# Reshaping a nanobody for a response regulator receiver domain

The target is a response regulator receiver domain-containing protein from Pelagibacterium luteolum.

Target sequence: MIRVLYVEDESLLAISVEEVMESEGYRVQLAHDGDEGLELASSFNPQIIVTDYMMPRLDGLSMVRKLREAGVTVPVIVTTAVPEESLSPELQEQYDIYLGKPFTDAEIIDALRRFNVTV

Starting nanobody, numbered sequentially along the chain: EVQLVESGGGLVQPGGSLRLSCAASGRTSSILTVGWFRQAPGQEREFVALIRWSSGRADYSDSAKGRFTISRDNAKNTVYLQMNSLKPEDTGVYFCAAISSGNLGEFYWGQGTQVTVSS

Backbone model:
Amino acid sequence: MIRVLYVEDESLLAISVEEVMESEGYRVQLAHDGDEGLELASSFNPQIIVTDYMMPRLDGLSMVRKLREAGVTVPVIVTTAVPEESLSPELQEQYDIYLGKPFTDAEIIDALRRFNVTV
Amino acid sequence: EVQLVESGGGLVQPGGSLRLSCAASGRTSSILTVGWFRQAPGQEREFVALIRWSSGRADYSDSAKGRFTISRDNAKNTVYLQMNSLKPEDTGVYFCAAISSGNLGEFYWGQGTQVTVSS
Repeated sequence: MIRVLYVEDESLLAISVEEVMESEGYRVQLAHDGDEGLELASSFNPQIIVTDYMMPRLDGLSMVRKLREAGVTVPVIVTTAVPEESLSPELQEQYDIYLGKPFTDAEIIDALRRFNVTV
Repeated sequence: EVQLVESGGGLVQPGGSLRLSCAASGRTSSILTVGWFRQAPGQEREFVALIRWSSGRADYSDSAKGRFTISRDNAKNTVYLQMNSLKPEDTGVYFCAAISSGNLGEFYWGQGTQVTVSS
């Protein structure tokens, strides 16, 4: 099973999206903030990261930047209500796929499938 | 669309119990997760409990664990929150919320029901 780290501070959304991904055969680990995301990235060893952007304390794209500085190169999907054109070029370098909120179950699954992740 | 109507709030003494109901209508087949949130005056809305619509598996906040139970009756499209051992700090407006499969990142909200735990 492909391992997905999902970083989302809103519990109802986090559980809902986790269920969608698990129903399609992904192994999902939730993190509820960016600091937990940093910790779990090393212990869970994800193959894909899906993260919200706007989170308290450590936002999702700052989390990804720290992971990149630590040598983590896994593909990243950012999910956010912030319009993509409002993100600086530096922030846009941190993710591979942008998903604007709200999104459909099909859209998150299609985004995951665009990565050629194998064993 | 999904509509949610809460009921069952009221005034109760500390140590007492209440059972809240959240009746769902409209396109209920698309619901993934239903949750309860609460808001005390001057505070942010906080997560209390959630239930997965299809499986019935539940998750709870730390403050709810051991005292509150969320359940569903799919024949009635209704979610319940059984609240036991109520404390003054449980006082607030309790809201039901839902997320549907076609609209992840946007919540359907009920109107709220007042719970007052008065010594």

Every structure and binding effect described here is a computational prediction, not a measurement.

## 1. Leucine and phenylalanine in CDR3

Is L104P/F107V a favourable change for binding? No, the prediction is strongly unfavourable, and the starting design remains the current lead.

The binder's Leu104 touches the target's Val17 and Phe103 and pairs backbones with the latter, while binder Phe107 rests against target Glu10 and Leu12. The variant has no reliable pose to inspect. Proline lacks a backbone NH and valine has little reach, so either could be responsible.

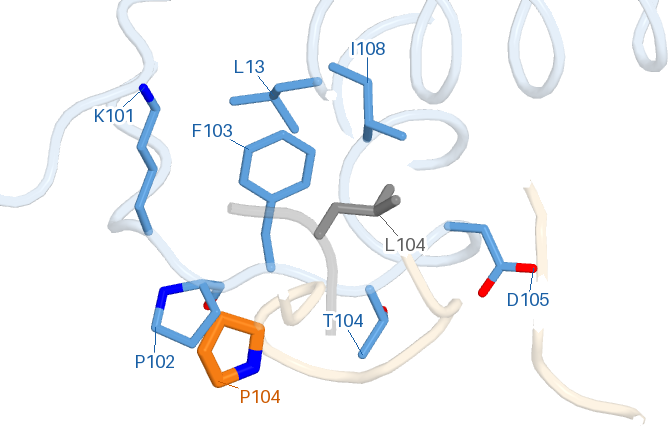
L104P laid onto the earlier pose near target Leu13 and Phe103, with the old side chain gray, the new one orange and target residues blue. Dashes in these pictures mark polar contacts in a single prediction; a bond that most other predictions lack is treated as absent in the text.

## 2. CDR3 positions 99 and 107

Would I99V/F107Y disrupt binding? No, predicted binding improves greatly, and this becomes the current lead.

The binder's Val99 covers the target's Leu12, Leu13 and Ser16, as isoleucine did. Tyr107 lies against target Leu12 and Leu13 and adds hydrogen bonds to their backbone and to Glu10. Binder Thr33 also gains a bond to that Leu12 backbone. Tyrosine's hydroxyl is a plausible source of the gain, though the swaps are not tested separately.

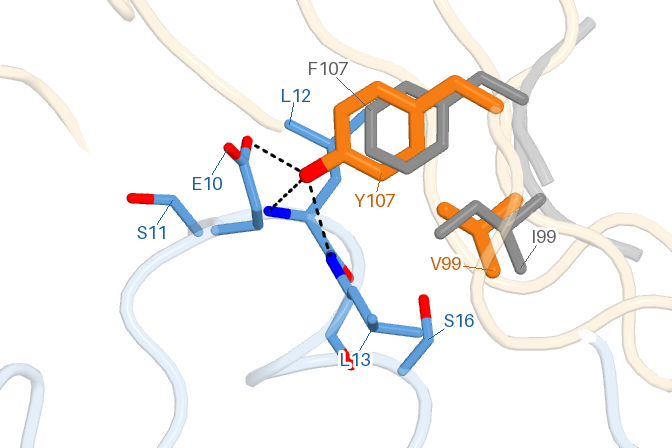
I99V/F107Y beside target Glu10, Leu12, Leu13 and Ser16.

## 3. Arginine in CDR2, alanine in CDR3

How does R52L/A97R affect the favourability of binding? It drops sharply in the model.

At binder position 52, leucine still touches the target's Ile15 and Glu19 but loses arginine's salt bridge to Glu19. Arg97 forms a new one with target Glu10, where alanine only grazed Leu12. Binder Thr33 loses its bond to the target backbone. The new charge pair apparently fails to offset the disruption.

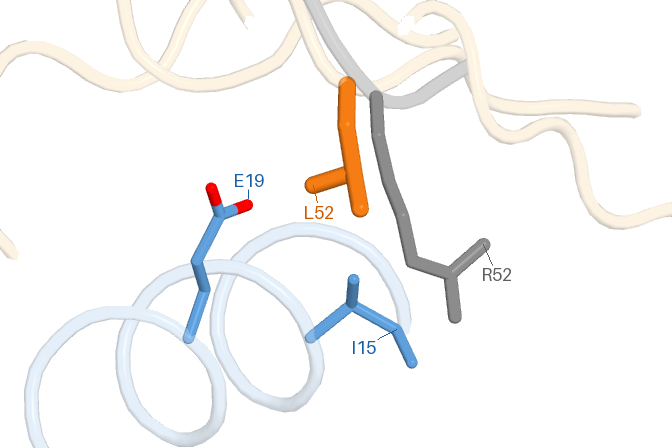
R52L beside target Ile15 and Glu19.

## 4. Leucine in CDR1, valine in CDR3

Is L32N/V99F a neutral change? No, it is predicted to be very detrimental.

The binder's Leu32 and Val99 both meet the target's Ser16, and Val99 also covers Leu12 and Leu13. No dependable pose emerges after the swaps. Phenylalanine may be too large against this helix, although the polar asparagine could contribute too.

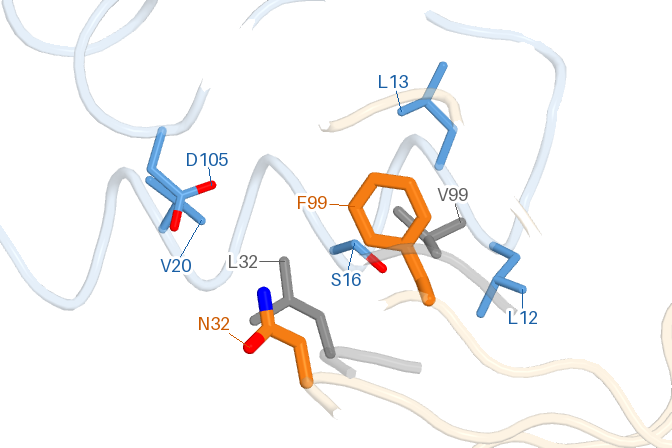
L32N/V99F near target Leu12, Leu13 and Ser16.

## 5. The middle of CDR3

If the current lead acquires G102D/N103R, which way does binding move? Upward, according to the prediction, and both swaps are carried forward.

The contacts do little to explain it. The binder's Asp102 only brushes the target's Phe103 and Thr104, like glycine before it, and Arg103 takes over asparagine's contact with target Pro102. Binder Ser101 settles against target Asp105. Replacing glycine might steady the loop.

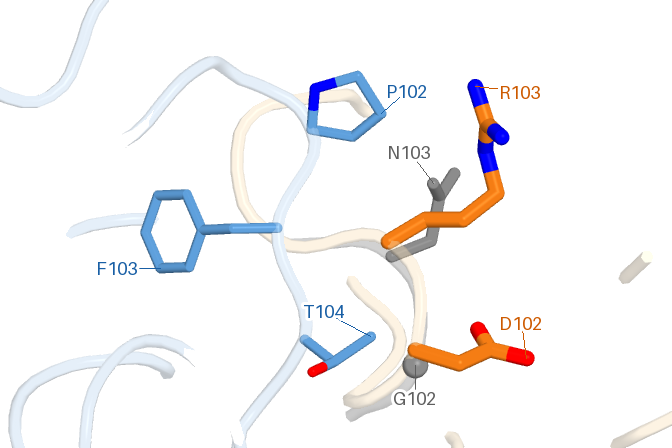
G102D/N103R beside target Pro102, Phe103 and Thr104.

## 6. Charged residues in CDR2

What is R52H/D59N likely to do to binding? The model expects it to weaken.

The binder's His52 keeps contact with the target's Ile15 and Glu19, but a hydrogen bond to Glu19 replaces the salt bridge. Position 59 goes from grazing target Ile15 to no stable contact. Together with step 3, this suggests that Glu19 prefers a positively charged partner.

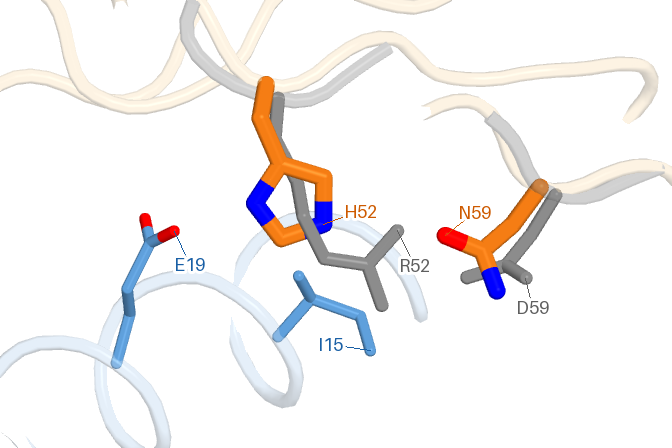
R52H/D59N near target Ile15 and Glu19.

## 7. Threonine in CDR1, leucine in CDR2

Could T33V/L50I be favourable for binding? No, it is computed to be unfavourable.

Valine resembles threonine in shape but has no hydroxyl. Binder position 33 therefore stays against the target helix while losing its hydrogen bonds to Ser16 and the Leu12 backbone. Ile50 keeps target Leu12 and trades Ser11 for Ile15. The missing hydroxyl seems the likelier cost.

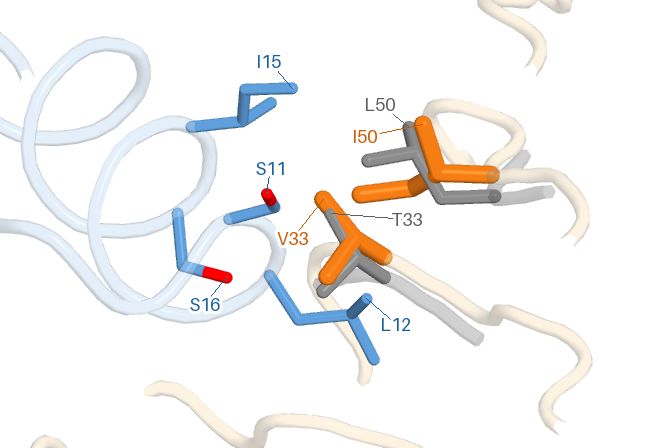
T33V/L50I beside target Ser11, Leu12, Ile15 and Ser16.

## 8. CDR3 positions 103 and 104

Would R103G/L104Y disrupt binding? Yes, severely, in the prediction.

The binder's Tyr104 touches more than leucine did, adding the target's Leu13, Ser16 and Thr104 and a hydrogen bond to Asp105. However, Gly103 scarcely reaches target Pro102, and binder Thr33 and Val99 lose some of their helix packing. The ring may push its neighbours away, or glycine may loosen the loop.

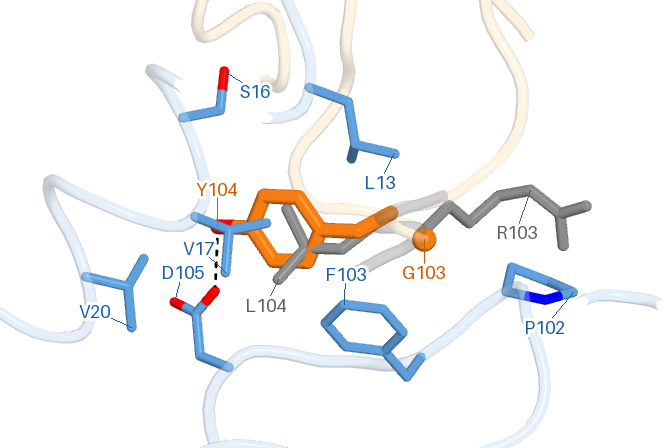
R103G/L104Y near target Leu13, Val17, Pro102, Phe103 and Asp105.

## 9. Serine and arginine in CDR3

How does binding respond to S101Q/R103K? Its computed favourability is essentially unaffected, so the current lead stays.

The binder's Gln101 retains serine's backbone pairing with the target's Asp105 and adds a side-chain hydrogen bond to it. Lys103 leans on target Pro102 as arginine did. The extra bond brings no evident gain, perhaps because water competes for such polar groups.

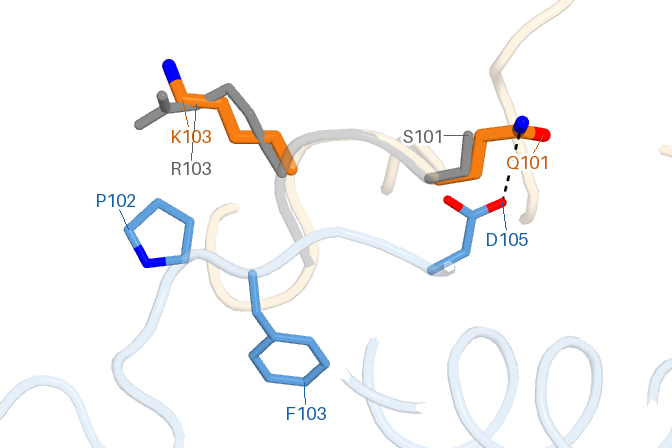
S101Q/R103K beside target Pro102, Phe103 and Asp105.

## 10. Leucines in CDR1 and CDR3

Is L32M/L104A neutral for binding? No, the model finds it highly detrimental.

The binder's Met32 preserves leucine's contact with the target's Ser16. Ala104 keeps the backbone pairing with target Phe103 but no longer reaches Val17 or Asp105. Backbone pairing alone seems insufficient here, and alanine probably leaves hydrophobic space unfilled.

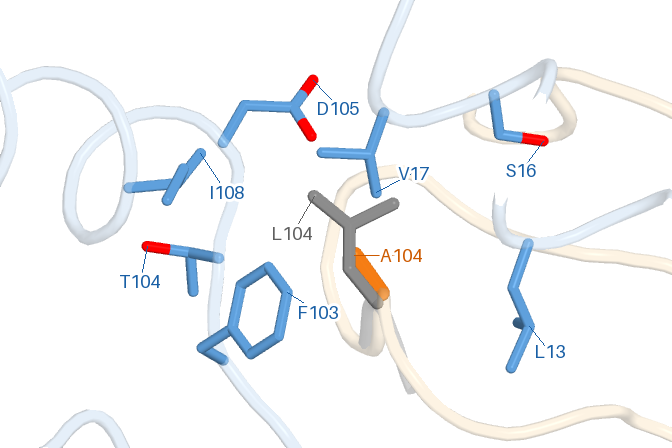
L104A among target Leu13, Val17, Phe103 and Asp105.

## 11. CDR3 positions 102 and 105

Suppose the current lead takes on D102G/G105F: where does binding go? Steeply downward, the prediction says.

The binder's Gly105 only skims the target's Leu13 and Lys101, whereas phenylalanine presses on both, plus Pro102 and Phe103. The restored Gly102 gains a backbone hydrogen bond to target Asp105. Elsewhere, binder Arg52 and Arg57 form salt bridges with target Glu18, while Thr33, Phe47 and Val99 lose contacts at target Leu12 and Leu13. The ring may be shifting the whole binder.

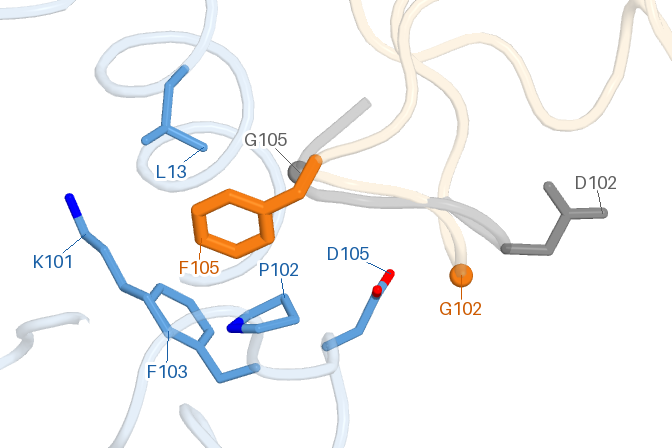
D102G/G105F near target Leu13, Lys101, Phe103 and Asp105, with the old binder laid onto the new pose.

## 12. Valine and glycine in CDR3

What should V99L/G105H do to binding? It is predicted to diminish it greatly.

Both swaps enlarge binder residues beside the target's Leu13, which Val99 covers and Gly105 lightly touches. The model cannot place the variant with confidence. Crowding is a reasonable guess, but neither swap can be singled out.

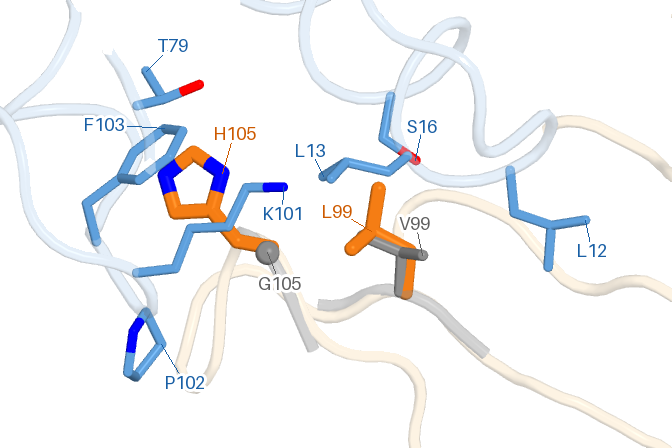
V99L/G105H laid onto the earlier pose near target Leu12, Leu13, Ser16 and Lys101.

## 13. CDR3 positions 104 and 105

Does L104F/G105L count as favourable? No, predicted binding is weaker.

The loop slips by a residue. The binder's Leu105 takes over the backbone pairing with the target's Phe103 and reaches Val20, while Phe104 lies along target Pro102, Phe103 and Thr104. Binder Ser101 loses its hold on target Asp105, and Arg103 leaves Pro102. The new packing appears not to repay those losses.

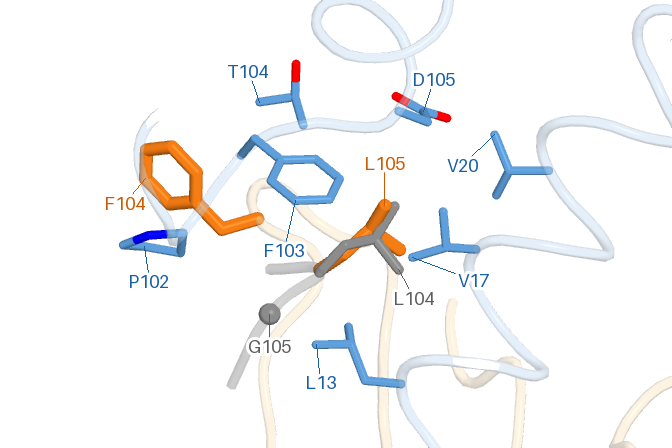
L104F/G105L near target Val20, Pro102, Phe103 and Asp105, with the old binder laid onto the new pose.

## 14. Alanine and arginine in CDR3

Would A97E/R103D disturb binding? Yes, the model predicts a loss.

The binder's Glu97 meets the target's Leu12 more fully than alanine did, and Asp103 maintains the contact with target Pro102. Binder Tyr107 loses its hydrogen bond to target Glu10, and Glu106 leaves Pro102. Both swaps make the binder more negative, which may suit this acidic surface poorly.

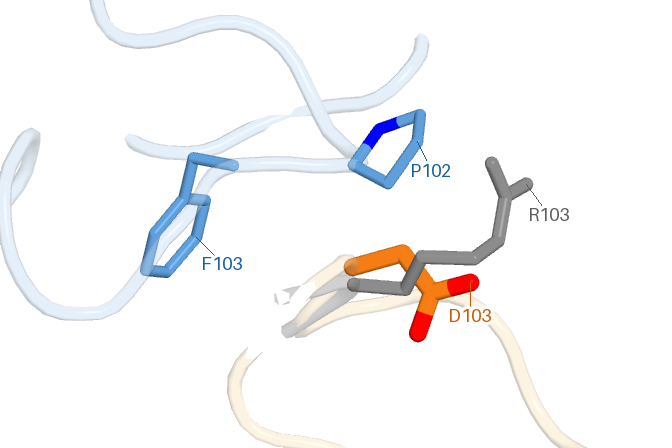
R103D beside target Pro102 and Phe103.

## 15. CDR3 positions 98 and 105

What happens to the favourability of binding with A98R/G105D? The computed value falls a long way.

Like alanine, the binder's Arg98 hardly touches the target's Leu12. Aspartate at binder position 105 contacts target Lys101 and Pro102 but forms no salt bridge. Binder Thr33 loses its bond to the target backbone, and Glu106 loses its Pro102 contact. Position 105 may lack room for a side chain, or need glycine's flexibility.

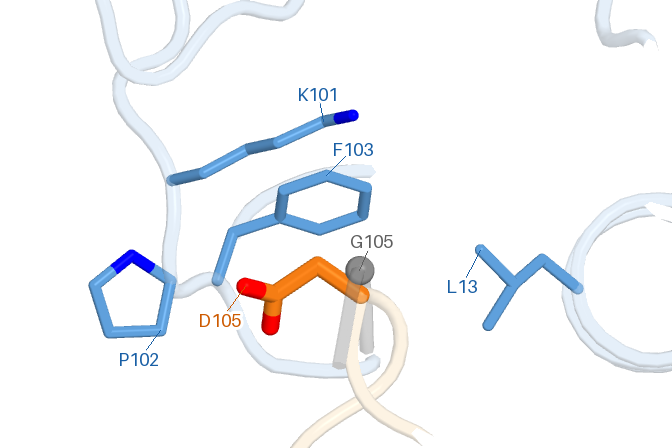
G105D near target Leu13, Lys101, Pro102 and Phe103.

## 16. Threonine in CDR1, serine in CDR3

Is T33S/S101P a neutral change? Yes, roughly neutral in the prediction, and it is not carried forward.

The binder's Ser33 gives up threonine's packing and its bond to the target's Leu12 backbone, but keeps the hydrogen bond to Ser16. Pro101 preserves the backbone pairing with target Asp105, presumably through its carbonyl. Binder Ser54 gains a bond to target Glu19, which may offset lost Phe47 contacts. Compared with step 7, this hints that the hydroxyl at position 33 matters more than the methyl.

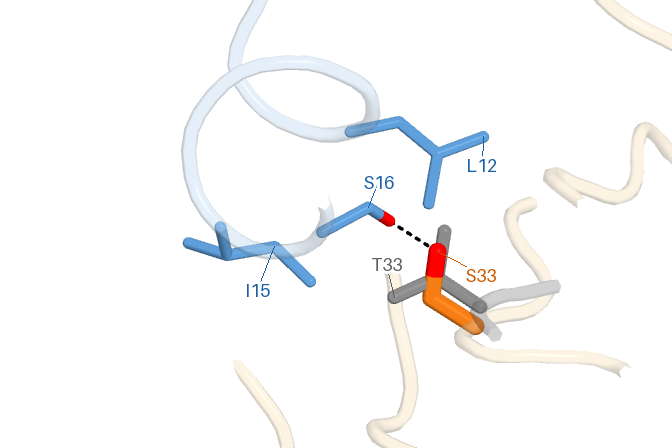
T33S beside target Leu12, Ile15 and Ser16.

## 17. Leucines in CDR2 and CDR3

With L50D/L104I in the current lead, which way would binding move? It stays about flat in the model, so the lead is unchanged.

The binder's Ile104 loses the target's Val17 but keeps Phe103, Asp105 and the backbone pairing. Asp50 trades target Ser11 for Ile15 while still touching Leu12, and binder Arg52 gains a salt bridge to target Glu18. Leucine-like bulk at position 104 seems to matter more than reaching Val17.

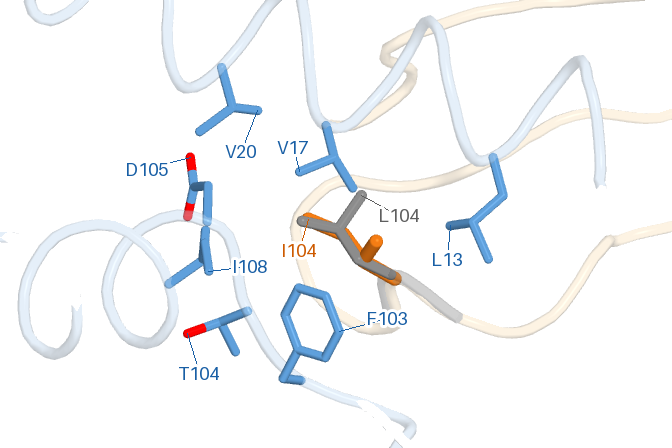
L104I among target Val17, Phe103 and Asp105.

## 18. Aspartate and glycine in CDR3

What is D102Y/G105P likely to do? It is expected to weaken binding substantially.

The binder's Tyr102 stays as peripheral as aspartate, just brushing the target's Phe103 and Thr104. Pro105 presses against target Leu13, Lys101 and Phe103, while binder Thr33 loses its bond to the Leu12 backbone and Phe47 leaves target Ser11 and Leu12. Filling glycine's space again seems to unsettle contacts elsewhere.

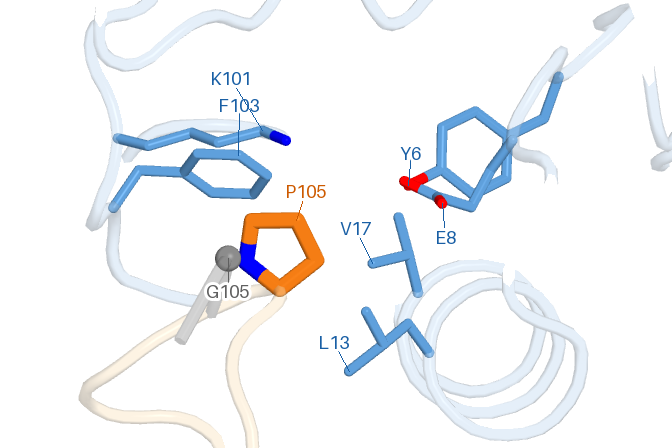
G105P near target Leu13, Lys101 and Phe103.

## 19. Serine and glutamate in CDR3

Is S101R/E106Y a favourable change? Yes, predicted binding improves, and it becomes the current lead.

The binder's Arg101 keeps the backbone pairing with the target's Asp105 and adds a salt bridge to it. Tyr106 touches target Pro102 less than glutamate did, and binder Arg103 also leaves that proline. Tyr107 regains a bond to the target's Leu13 backbone but loses the one to Glu10. Since variants with glutamine or proline at 101 are neutral, the salt bridge is an appealing explanation, though removing glutamate's negative charge may also help.

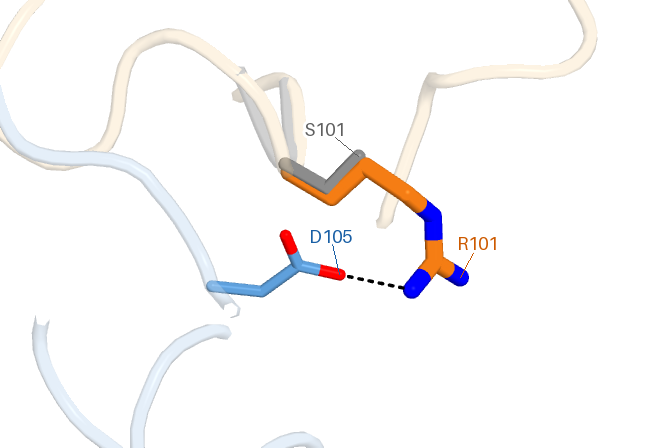
S101R beside target Asp105.

## What this target wants from a binder

The best design carries I99V/S101R/G102D/N103R/E106Y/F107Y, all in CDR3. It has a confidently modelled interface and is predicted to bind far better than the start.

Final sequence: EVQLVESGGGLVQPGGSLRLSCAASGRTSSILTVGWFRQAPGQEREFVALIRWSSGRADYSDSAKGRFTISRDNAKNTVYLQMNSLKPEDTGVYFCAAVSRDRLGYYYWGQGTQVTVSS

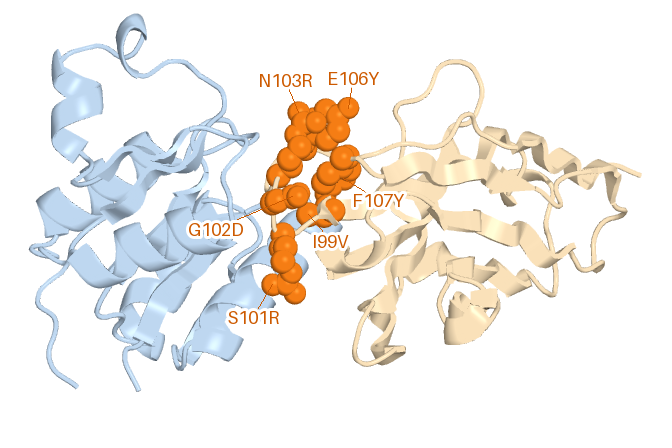
The final complex, with the target pale blue, the binder pale orange and side chains that differ from the start as orange spheres.

Every step changes two residues, so preferences at single positions are inferences. Along the target helix bearing Leu12, Leu13 and Ser16, the predictions favour a compact valine at binder position 99, a tyrosine at 107 that can both pack and hydrogen-bond, and a small hydroxyl-bearing residue at 33. The binder's Leu32, Phe37, Phe47 and Leu50 supply the surrounding packing, though position 50 looks tolerant.

Along the target's Phe103 and Asp105, they favour backbone pairing with CDR3, a mid-sized aliphatic residue such as leucine or isoleucine at binder position 104, and glycine at 105. Arginines at binder positions 52 and 101 suit the target's Glu19 and Asp105, and either arginine or lysine appears acceptable at 103.

The predictions disfavour replacing the binder's Gly105, enlarging Val99, removing the charge at 52 or the hydroxyl at 33, and putting alanine, proline or an aromatic ring at 104. Added contacts are poor grounds for keeping a swap when they displace the ones already holding the helix and loop.